Client: The target is a DUF4907 domain-containing protein from the Chryseobacterium group.

Target sequence: MMMTRPFWKLLLVLGLISISCQKKSTELDIKITKQKTGYGYLIIKNKKTFINQPYIPAIAGDQAFKDSLQARRTADLVIRKIRNASFPRISINELDSMKIEYEIQKLQ

Starting nanobody, numbered sequentially along the chain: EVQLVESGGGLVQPGGSLTLSCAASGSIDNIIIMAWYRQAPGKKRELVAGIVNEDNINYMDSVKGRFTISRDNAKNSVYLQMNSLRAEDTAVYYCTAAVFNFEKERMIEYWGQGTLVTVSS

Here is the predicted structure of the unmutated complex.
């Protein structure tokens, strides 16, 4: 009679629980979107759209990103802010540091 | 629209503890981050702690090890357990939430009215 049979079943249960708990709820993915005049991005969480950003943030008017790389660089910063539990606001200075191309228009 | 209601503030002696609570209601489907800010008299408002989930938490340095933030997604609530309170922790504490608004296609930041915490000997 082996004293290890109860422990073996307990070890298997613990192993299965550990394996099943590895899915992180903060896994965030980027999907680049095509706009009429350029590009935007989605941020996807758990297969659902979490953020839909069709235009360059902080810029007046509905200006899409000129290319997919600029959209992706901006989305990457947004994800980094979210993962650091920081509000994912993008500033003009951050756009400039990422070399995001945009036009400023002040018209009535 | 999102409404944030804080509770749990009050007067406490140094070394004491308080738990702040905040419940979010309204159009709450995509709350990205919940956080606590504070503002002491004559000082700028500062982030105390922010939370996305148990794996993504941010504390200001002076509260690390004393304060614990937690979030109940089922209740759309955030909590701040404050231990080992000091006079420097005296401030109005604000519950905040960052929400992506799909209709407006932008991030919106919501703020509660604040709850006063006074640490006084």
């Amino acid at each position: 009679m082996m004293m290890t049979r109860p422990f073996w079943k307990l070890l298997l249960v613990l192993g299965l629980i550990s394996i099943s708990c590895q899915k992180k709820s903060t896994e965030l993915d980027i999907k680049i979107t095509k706009q009429k005049t350029g590009y935007g991005y989605l941020i996807i969480k758990n297969k659902k759209t979490f953020i839909n950003q069709p235009y360059i943030p902080a810029i007046a008017g509905d200006q899409a990103f000129k290319d997919s790389l600029q959209a992706r660089r901006t989305a990457d910063l947004v994800i980094r802010k979210i993962r650091n539990a920081s509000f994912p606001r993008i500033s003009i200075n951050e756009l400039d540091s990422m070399k995001i191309e945009y036009e400023i228009q002040k018209l009535q | 629209e999102v409404q944030l209601v804080e509770s749990g503030g009050g007067l406490v002696q140094p070394g004491g503890s308080l738990t702040l609570s905040c419940a979010a209601s309204g159009s709450i489907d995509n709350i990205i981050i919940m956080a606590w800010y504070r503002q002491a008299p004559g000082k700028k408002r500062e982030l105390v702690a922010g939370i996305v989930n148990e794996d993504n938490i941010n504390y200001m340095d002076s509260v690390k090890g004393r304060f614990t933030i937690s979030r109940d997604n089922a209740k759309n609530s955030v909590y701040l357990q404050m231990n080992s309170l000091r006079a420097e922790d005296t401030a109005v504490y604000y519950c905040t939430a960052a929400v992506f608004n799909f209709e407006k296609e932008r991030m919106i930041e919501y703020w509660g009215q604040g709850t006063l915490v006074t640490v006084s000997s």

Consultant: Every structure and outcome here is a computed prediction, not a laboratory measurement.

Client: What does F100W in the binder's CDR3 do?

Consultant: It gives a better predicted binder and is carried forward. Phenylalanine rests against target I51 and N52, while tryptophan also reaches Q53, so the larger ring probably helps by covering more of that strand. Binder I32 also picks up target P88, and binder M107 trades target I51 for R89.

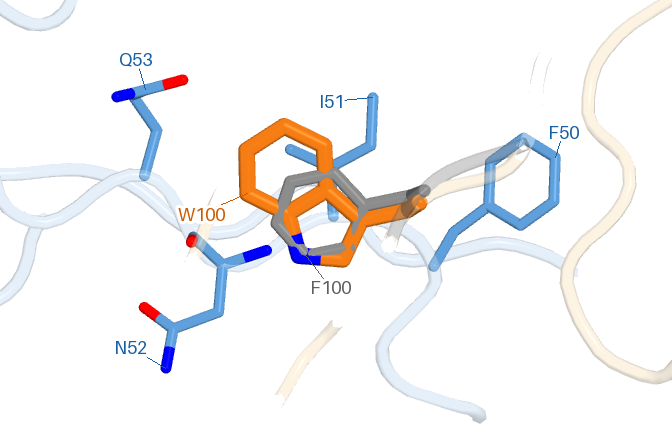
F100W is shown with the old side chain in gray, the new one in orange, and target F50, I51, N52 and Q53 in blue. Only one of the repeated predictions is pictured each time, with dashes for its possible hydrogen bonds; the description keeps to bonds found in a majority of the models.

Client: How about I32W in CDR1?

Consultant: That scores far below the best design so far. Isoleucine nestles among target F50, I51, I82 and P88, whereas the tryptophan variant cannot be placed reliably. This hydrophobic patch may lack room for such a large ring.

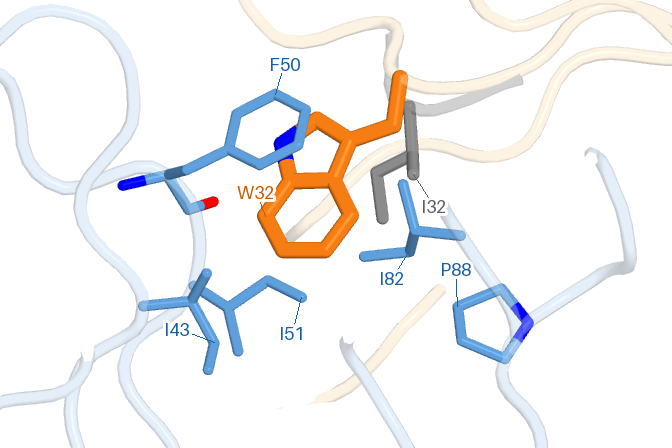
I32W is overlaid on the earlier pose, near target F50, I51, I82 and P88.

Client: And G50E in CDR2?

Consultant: It is predicted to bind much more weakly. Glycine only grazes target A85, and with glutamate no dependable binding arrangement emerges. I suspect a side chain is hard to fit here.

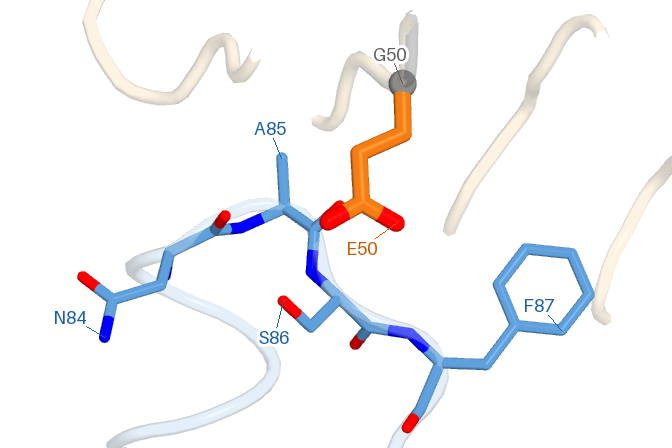
G50E is laid onto the earlier pose beside target N84, A85, S86 and F87.

Client: What happens with E109R in CDR3?

Consultant: It comes out far behind in the prediction. Glutamate lies against target F87 and forms a salt bridge with R89. Reversing the charge plausibly hurts in this setting, but the variant's placement is too uncertain to show what arginine does.

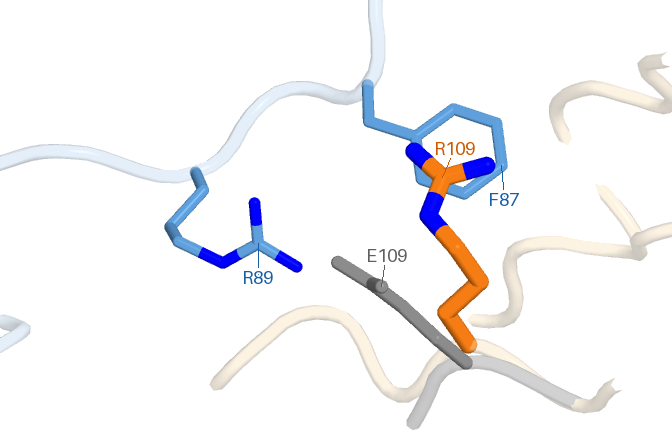
E109R is superimposed on the earlier pose with target F87 and R89.

Client: What about M107G, in the same loop?

Consultant: The result is a far poorer predicted binder. Methionine leans on target P88 and R89, and the glycine variant has no convincing position on the target. Removing the side chain likely costs that packing and may loosen CDR3.

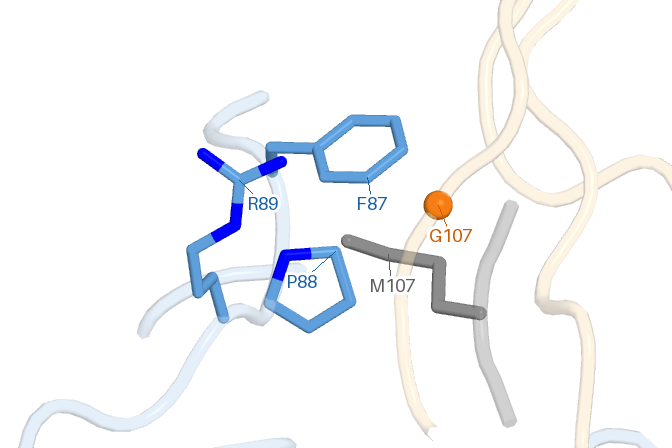
M107G is shown with target F87, P88 and R89.

Client: How does G50M+E105W+E109Y fare?

Consultant: It is far inferior by the score. Beforehand, binder G50 skims target A85, binder E105 touches target P54, and binder E109 meets target F87 and R89. Afterward, the complex is too uncertain to read. Added bulk or the missing salt bridge could matter, but no single change can be blamed.

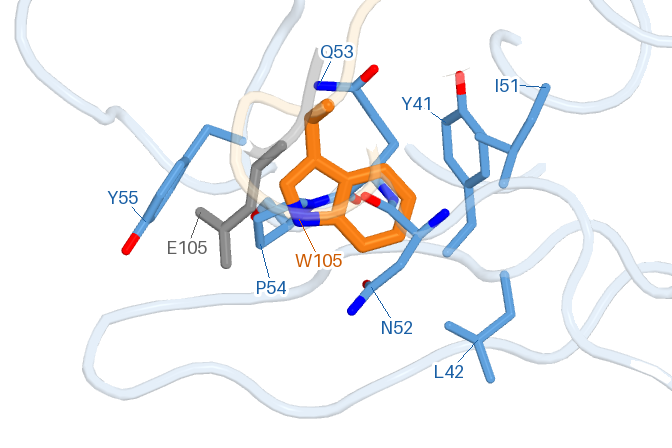
E105W is overlaid on the earlier pose, near target N52, Q53, P54 and Y55.

Client: And F102Y in CDR3?

Consultant: It scores far below the best design so far. Phenylalanine contacts target T49, F50 and N52. Tyrosine hydrogen-bonds to the backbone of T49 and F50 but keeps only the packing against F50, while binder N53 and N56 lose hydrogen bonds to target T26. Accommodating the hydroxyl may shift the binder at the expense of other contacts.

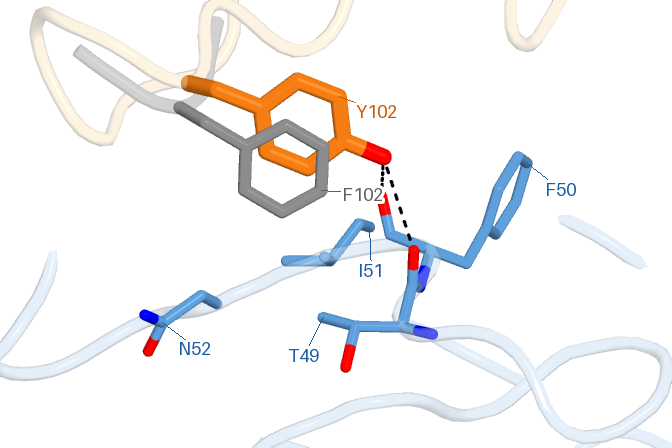
F102Y appears beside target T49, F50, I51 and N52.

Client: What does N56S in CDR2 do?

Consultant: The prediction is about level, so the change is not kept. Serine preserves asparagine's packing and backbone hydrogen bond with target R83 but drops the bond to T26, and binder F102 gains target I51. That particular bond to T26 seems dispensable.

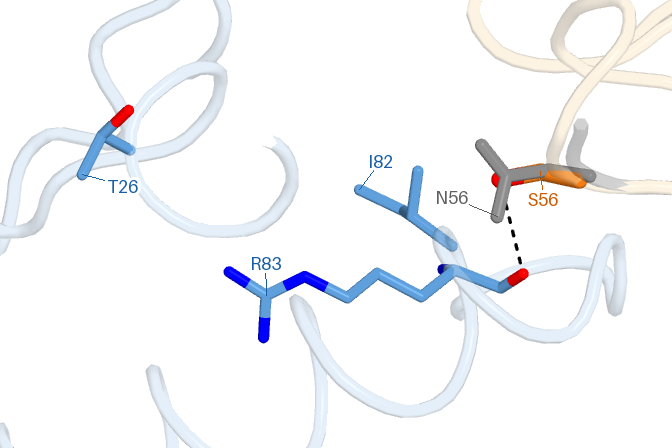
N56S is shown with target T26, I82 and R83.

Client: How about I33R in CDR1?

Consultant: That is predicted to bind far more weakly. Isoleucine lies along the target loop of A85, S86 and F87, and the arginine variant finds no trustworthy fit. A long, charged side chain probably suits this largely nonpolar surface poorly.

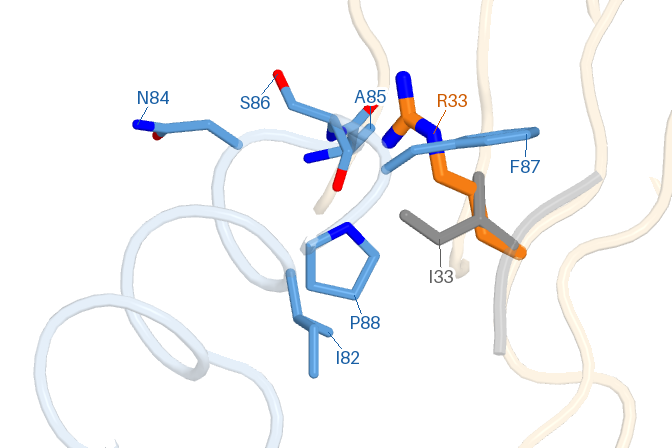
I33R is laid onto the earlier pose, near target A85, S86 and F87.

Client: What comes of N30D+N56R, spanning CDR1 and CDR2?

Consultant: The pair comes out behind in the prediction. Binder N30 has no stable contact, while D30 touches target F50. Binder R56 still lies against target R83, but gives up asparagine's hydrogen bonds and brings two positive charges together. Binder N53 also loses its bond to target T26. Repulsion is a plausible cause, though neither change is tested alone.

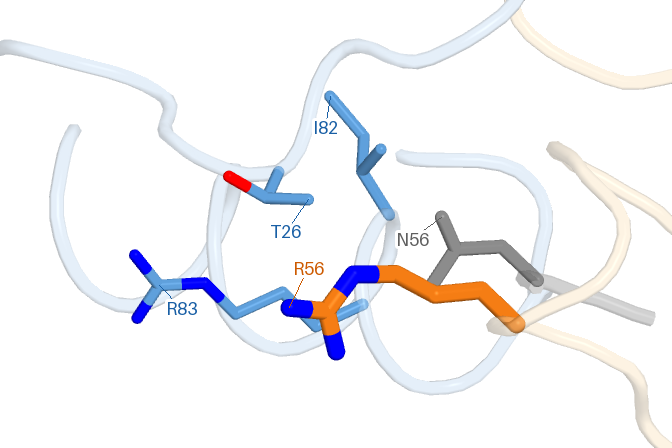
N56R appears with target T26, I82 and R83.

Client: And A35Q+E109R, in CDR1 and CDR3?

Consultant: It scores about the same as the best design so far, which still carries only F100W. Binder A35 touches target F87, whereas Q35 hydrogen-bonds to the backbone of target A85. Binder R109 stays against target F87, close to the like charge of R89. Among other shifts, target F87 loses binder I33 and gains M107. Since E109R alone does so badly, Q35 appears to compensate, perhaps through its new bond.

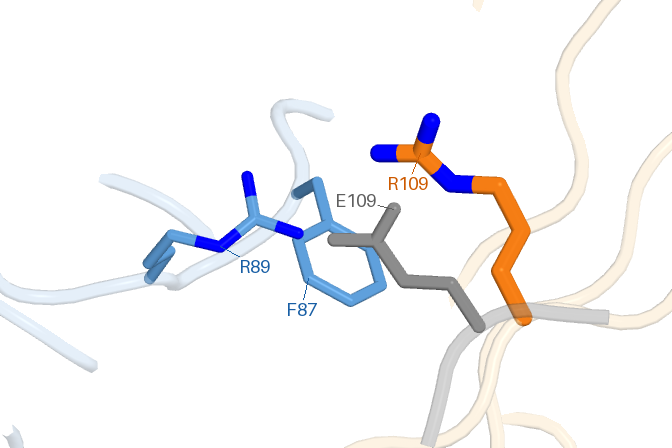
E109R is shown beside target F87 and R89.

Client: What does A98V in CDR3 bring?

Consultant: It is superior by the score and joins F100W. Both alanine and valine contact target F87, but valine's extra methyl groups may fit the ring more snugly. The surrounding packing shifts: F87 gains binder M107 and loses binder I33 and A35, while binder I32 leaves target P88.

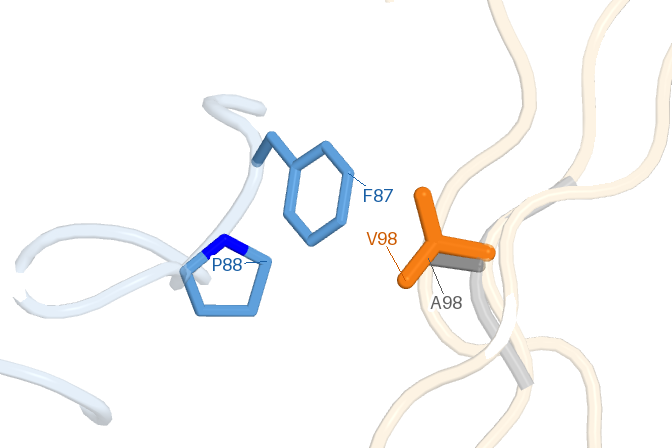
A98V is shown with target F87 and P88.

Client: How does G50N do on that background?

Consultant: It is a much poorer predicted binder. Glycine's glancing contact with target A85 gives way to a complex that cannot be modelled with confidence. Neutral asparagine fares badly just as glutamate does, suggesting a need for glycine's small size or backbone freedom.

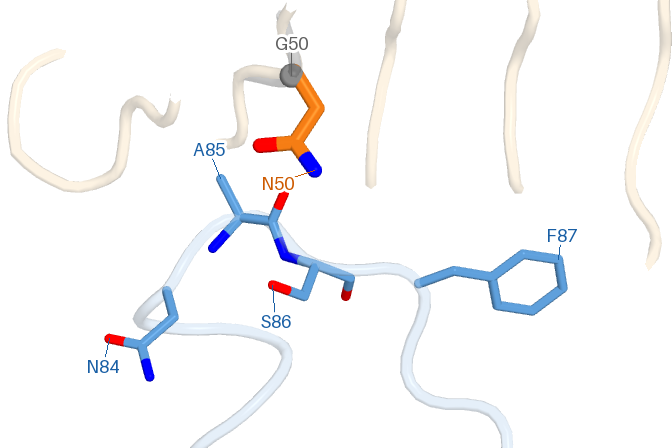
G50N is overlaid on the earlier pose beside target N84, A85, S86 and F87.

Client: What about N53D+M107F, in CDR2 and CDR3?

Consultant: This design is predicted to bind more tightly, and both changes are kept. Binder N53 has no lasting contact at this stage, whereas D53 forms a salt bridge with target K45. Binder F107 retains methionine's contacts with target F87 and P88 and adds I51 and V78. Binder N58 moves from target A85 to N84, binder N56 loses its backbone bond to target R83, and binder F102 leaves target F50. Charge pairing, broader hydrophobic packing or both could explain the gain.

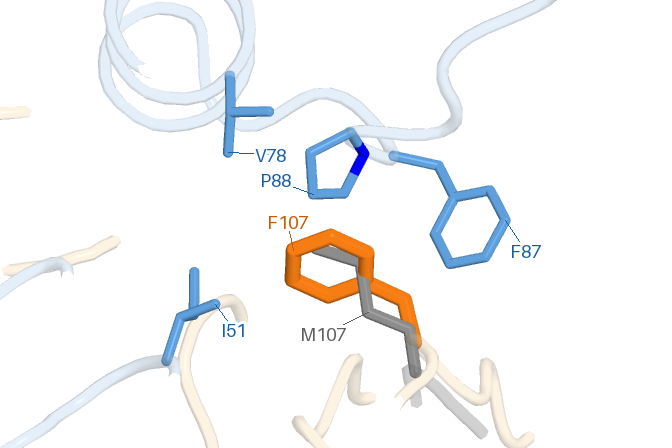
M107F appears among target I51, V78, F87 and P88.

Client: And I31V in CDR1?

Consultant: It scores above the best design so far and is carried forward. Either side chain only brushes target F50, so direct contacts do not explain the result. Elsewhere, binder D53 and D55 gain hydrogen bonds to target T26, while binder I32 and N58 lose packing against target I82 and N84, respectively. The effect may be indirect.

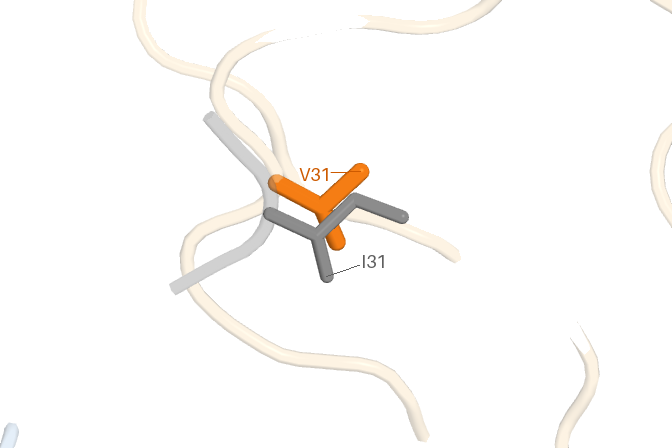
I31V is shown with no target residue near enough to be drawn.

Client: What happens with E109Q?

Consultant: It is inferior by the score. Both side chains rest on target F87, and glutamate shows no salt bridge at this stage. Binder D53 and D55 lose hydrogen bonds to target T26 and binder I33 leaves target S86, despite some new packing by binder I32 and N58. The negative charge may still help at longer range, near target R89.

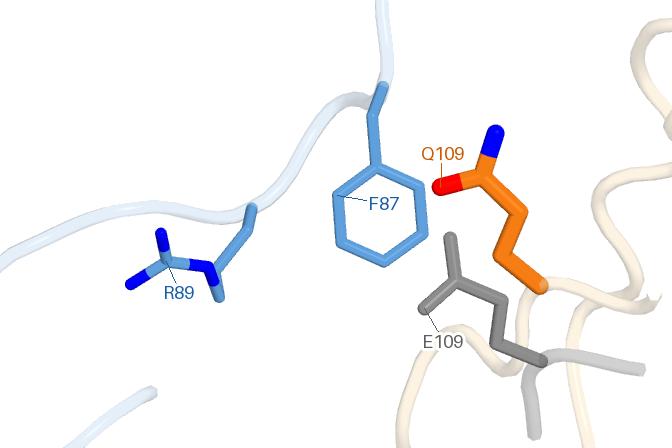
E109Q is shown with target F87 and R89.

Client: How about I57T in CDR2?

Consultant: The prediction hardly moves, and isoleucine stays. It skims target A85, while threonine makes only marginal contact with target R83, N84 and A85. Neither seems to contribute much to the interface.

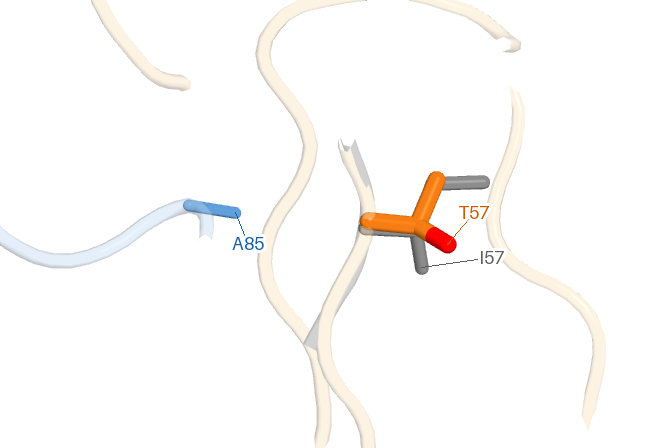
I57T appears beside target A85.

Client: And N58R, next door?

Consultant: That round is roughly a tie, so asparagine remains. Its hydrogen bond to the backbone of target N84 is replaced by arginine's packing against N84 and a bond to S86, and binder I32 regains target P88. The exchange appears about even.

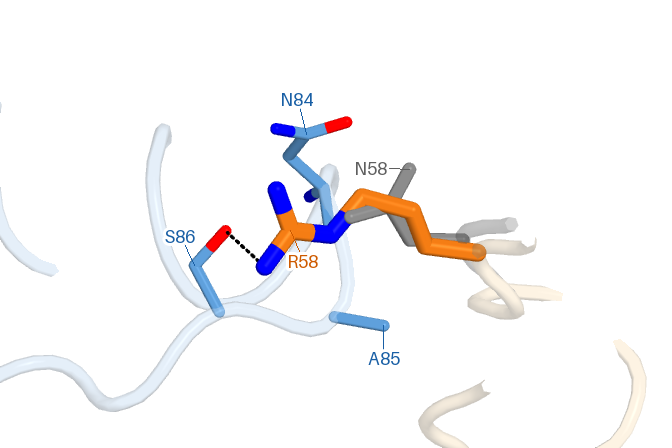
N58R is shown with target N84, A85 and S86.

Client: What does N56V+N101D+E105Y do?

Consultant: It comes out ahead in the prediction, and all three changes are kept. In CDR2, N56 touches only target R83, while V56 also meets T26 and A85. In CDR3, E105 touches target P54, while Y105 spreads across N52, P54 and Y55. Binder position 101 has no consistent contact either way. Binder V52 and F107 gain target K45 and R89, respectively, and binder D55 loses its bonds to target T26. Wider packing is a likely reason, but the credit cannot be divided.

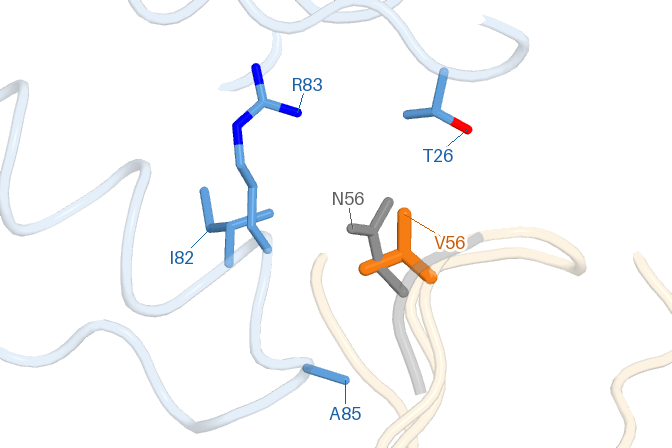
N56V appears with target T26, I82, R83 and A85.

Client: Which design is best overall?

Consultant: The one carrying I31V+N53D+N56V+A98V+W100's original change F100W+N101D+E105Y+M107F. It is a far better predicted binder than the starting nanobody, and its interface is modelled with confidence.

Final sequence: EVQLVESGGGLVQPGGSLTLSCAASGSIDNVIIMAWYRQAPGKKRELVAGIVDEDVINYMDSVKGRFTISRDNAKNSVYLQMNSLRAEDTAVYYCTAVVWDFEKYRFIEYWGQGTLVTVSS

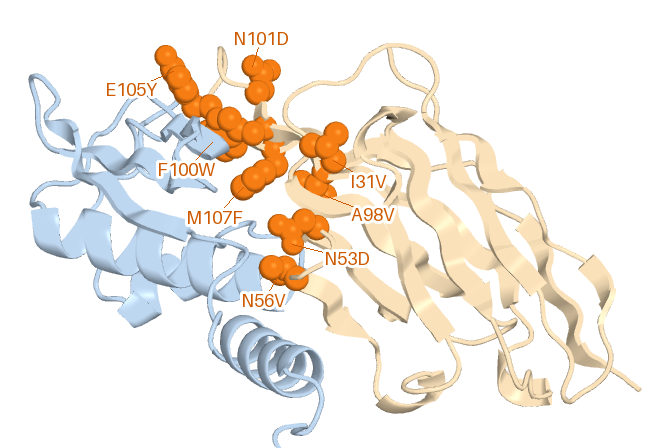
The whole final complex shows the target in pale blue and the binder in pale orange, with side chains that differ from the start as orange spheres.

Client: So what does this target want from a binder?

Consultant: The predictions favor hydrophobic and aromatic CDR3 side chains over two patches. Along target T49 to Y55, that means binder W100, F102 and Y105. Around target F87 and P88, it means binder V98 and F107, with glutamate preferred at 109. In CDR1, medium-sized aliphatic residues suit the surface, with binder I32 on target F50 and binder I33 on target A85 and S86.

In CDR2, they favor compact nonpolar residues at 52 and 56 against target I82, R83 and A85, and an acid at 53 facing target K45. Only F100W, A98V and I31V show a benefit on their own, while the other retained changes are supported as groups. Binder positions 57 and 58 tolerate the alternatives tried.

The predictions argue against replacing binder G50, putting a bulky ring at 32 or arginine at 33, adding a hydroxyl at 102, or stripping the side chain from 107. Positive charge facing target R83 or R89 is also risky, although A35Q appears to offset the latter.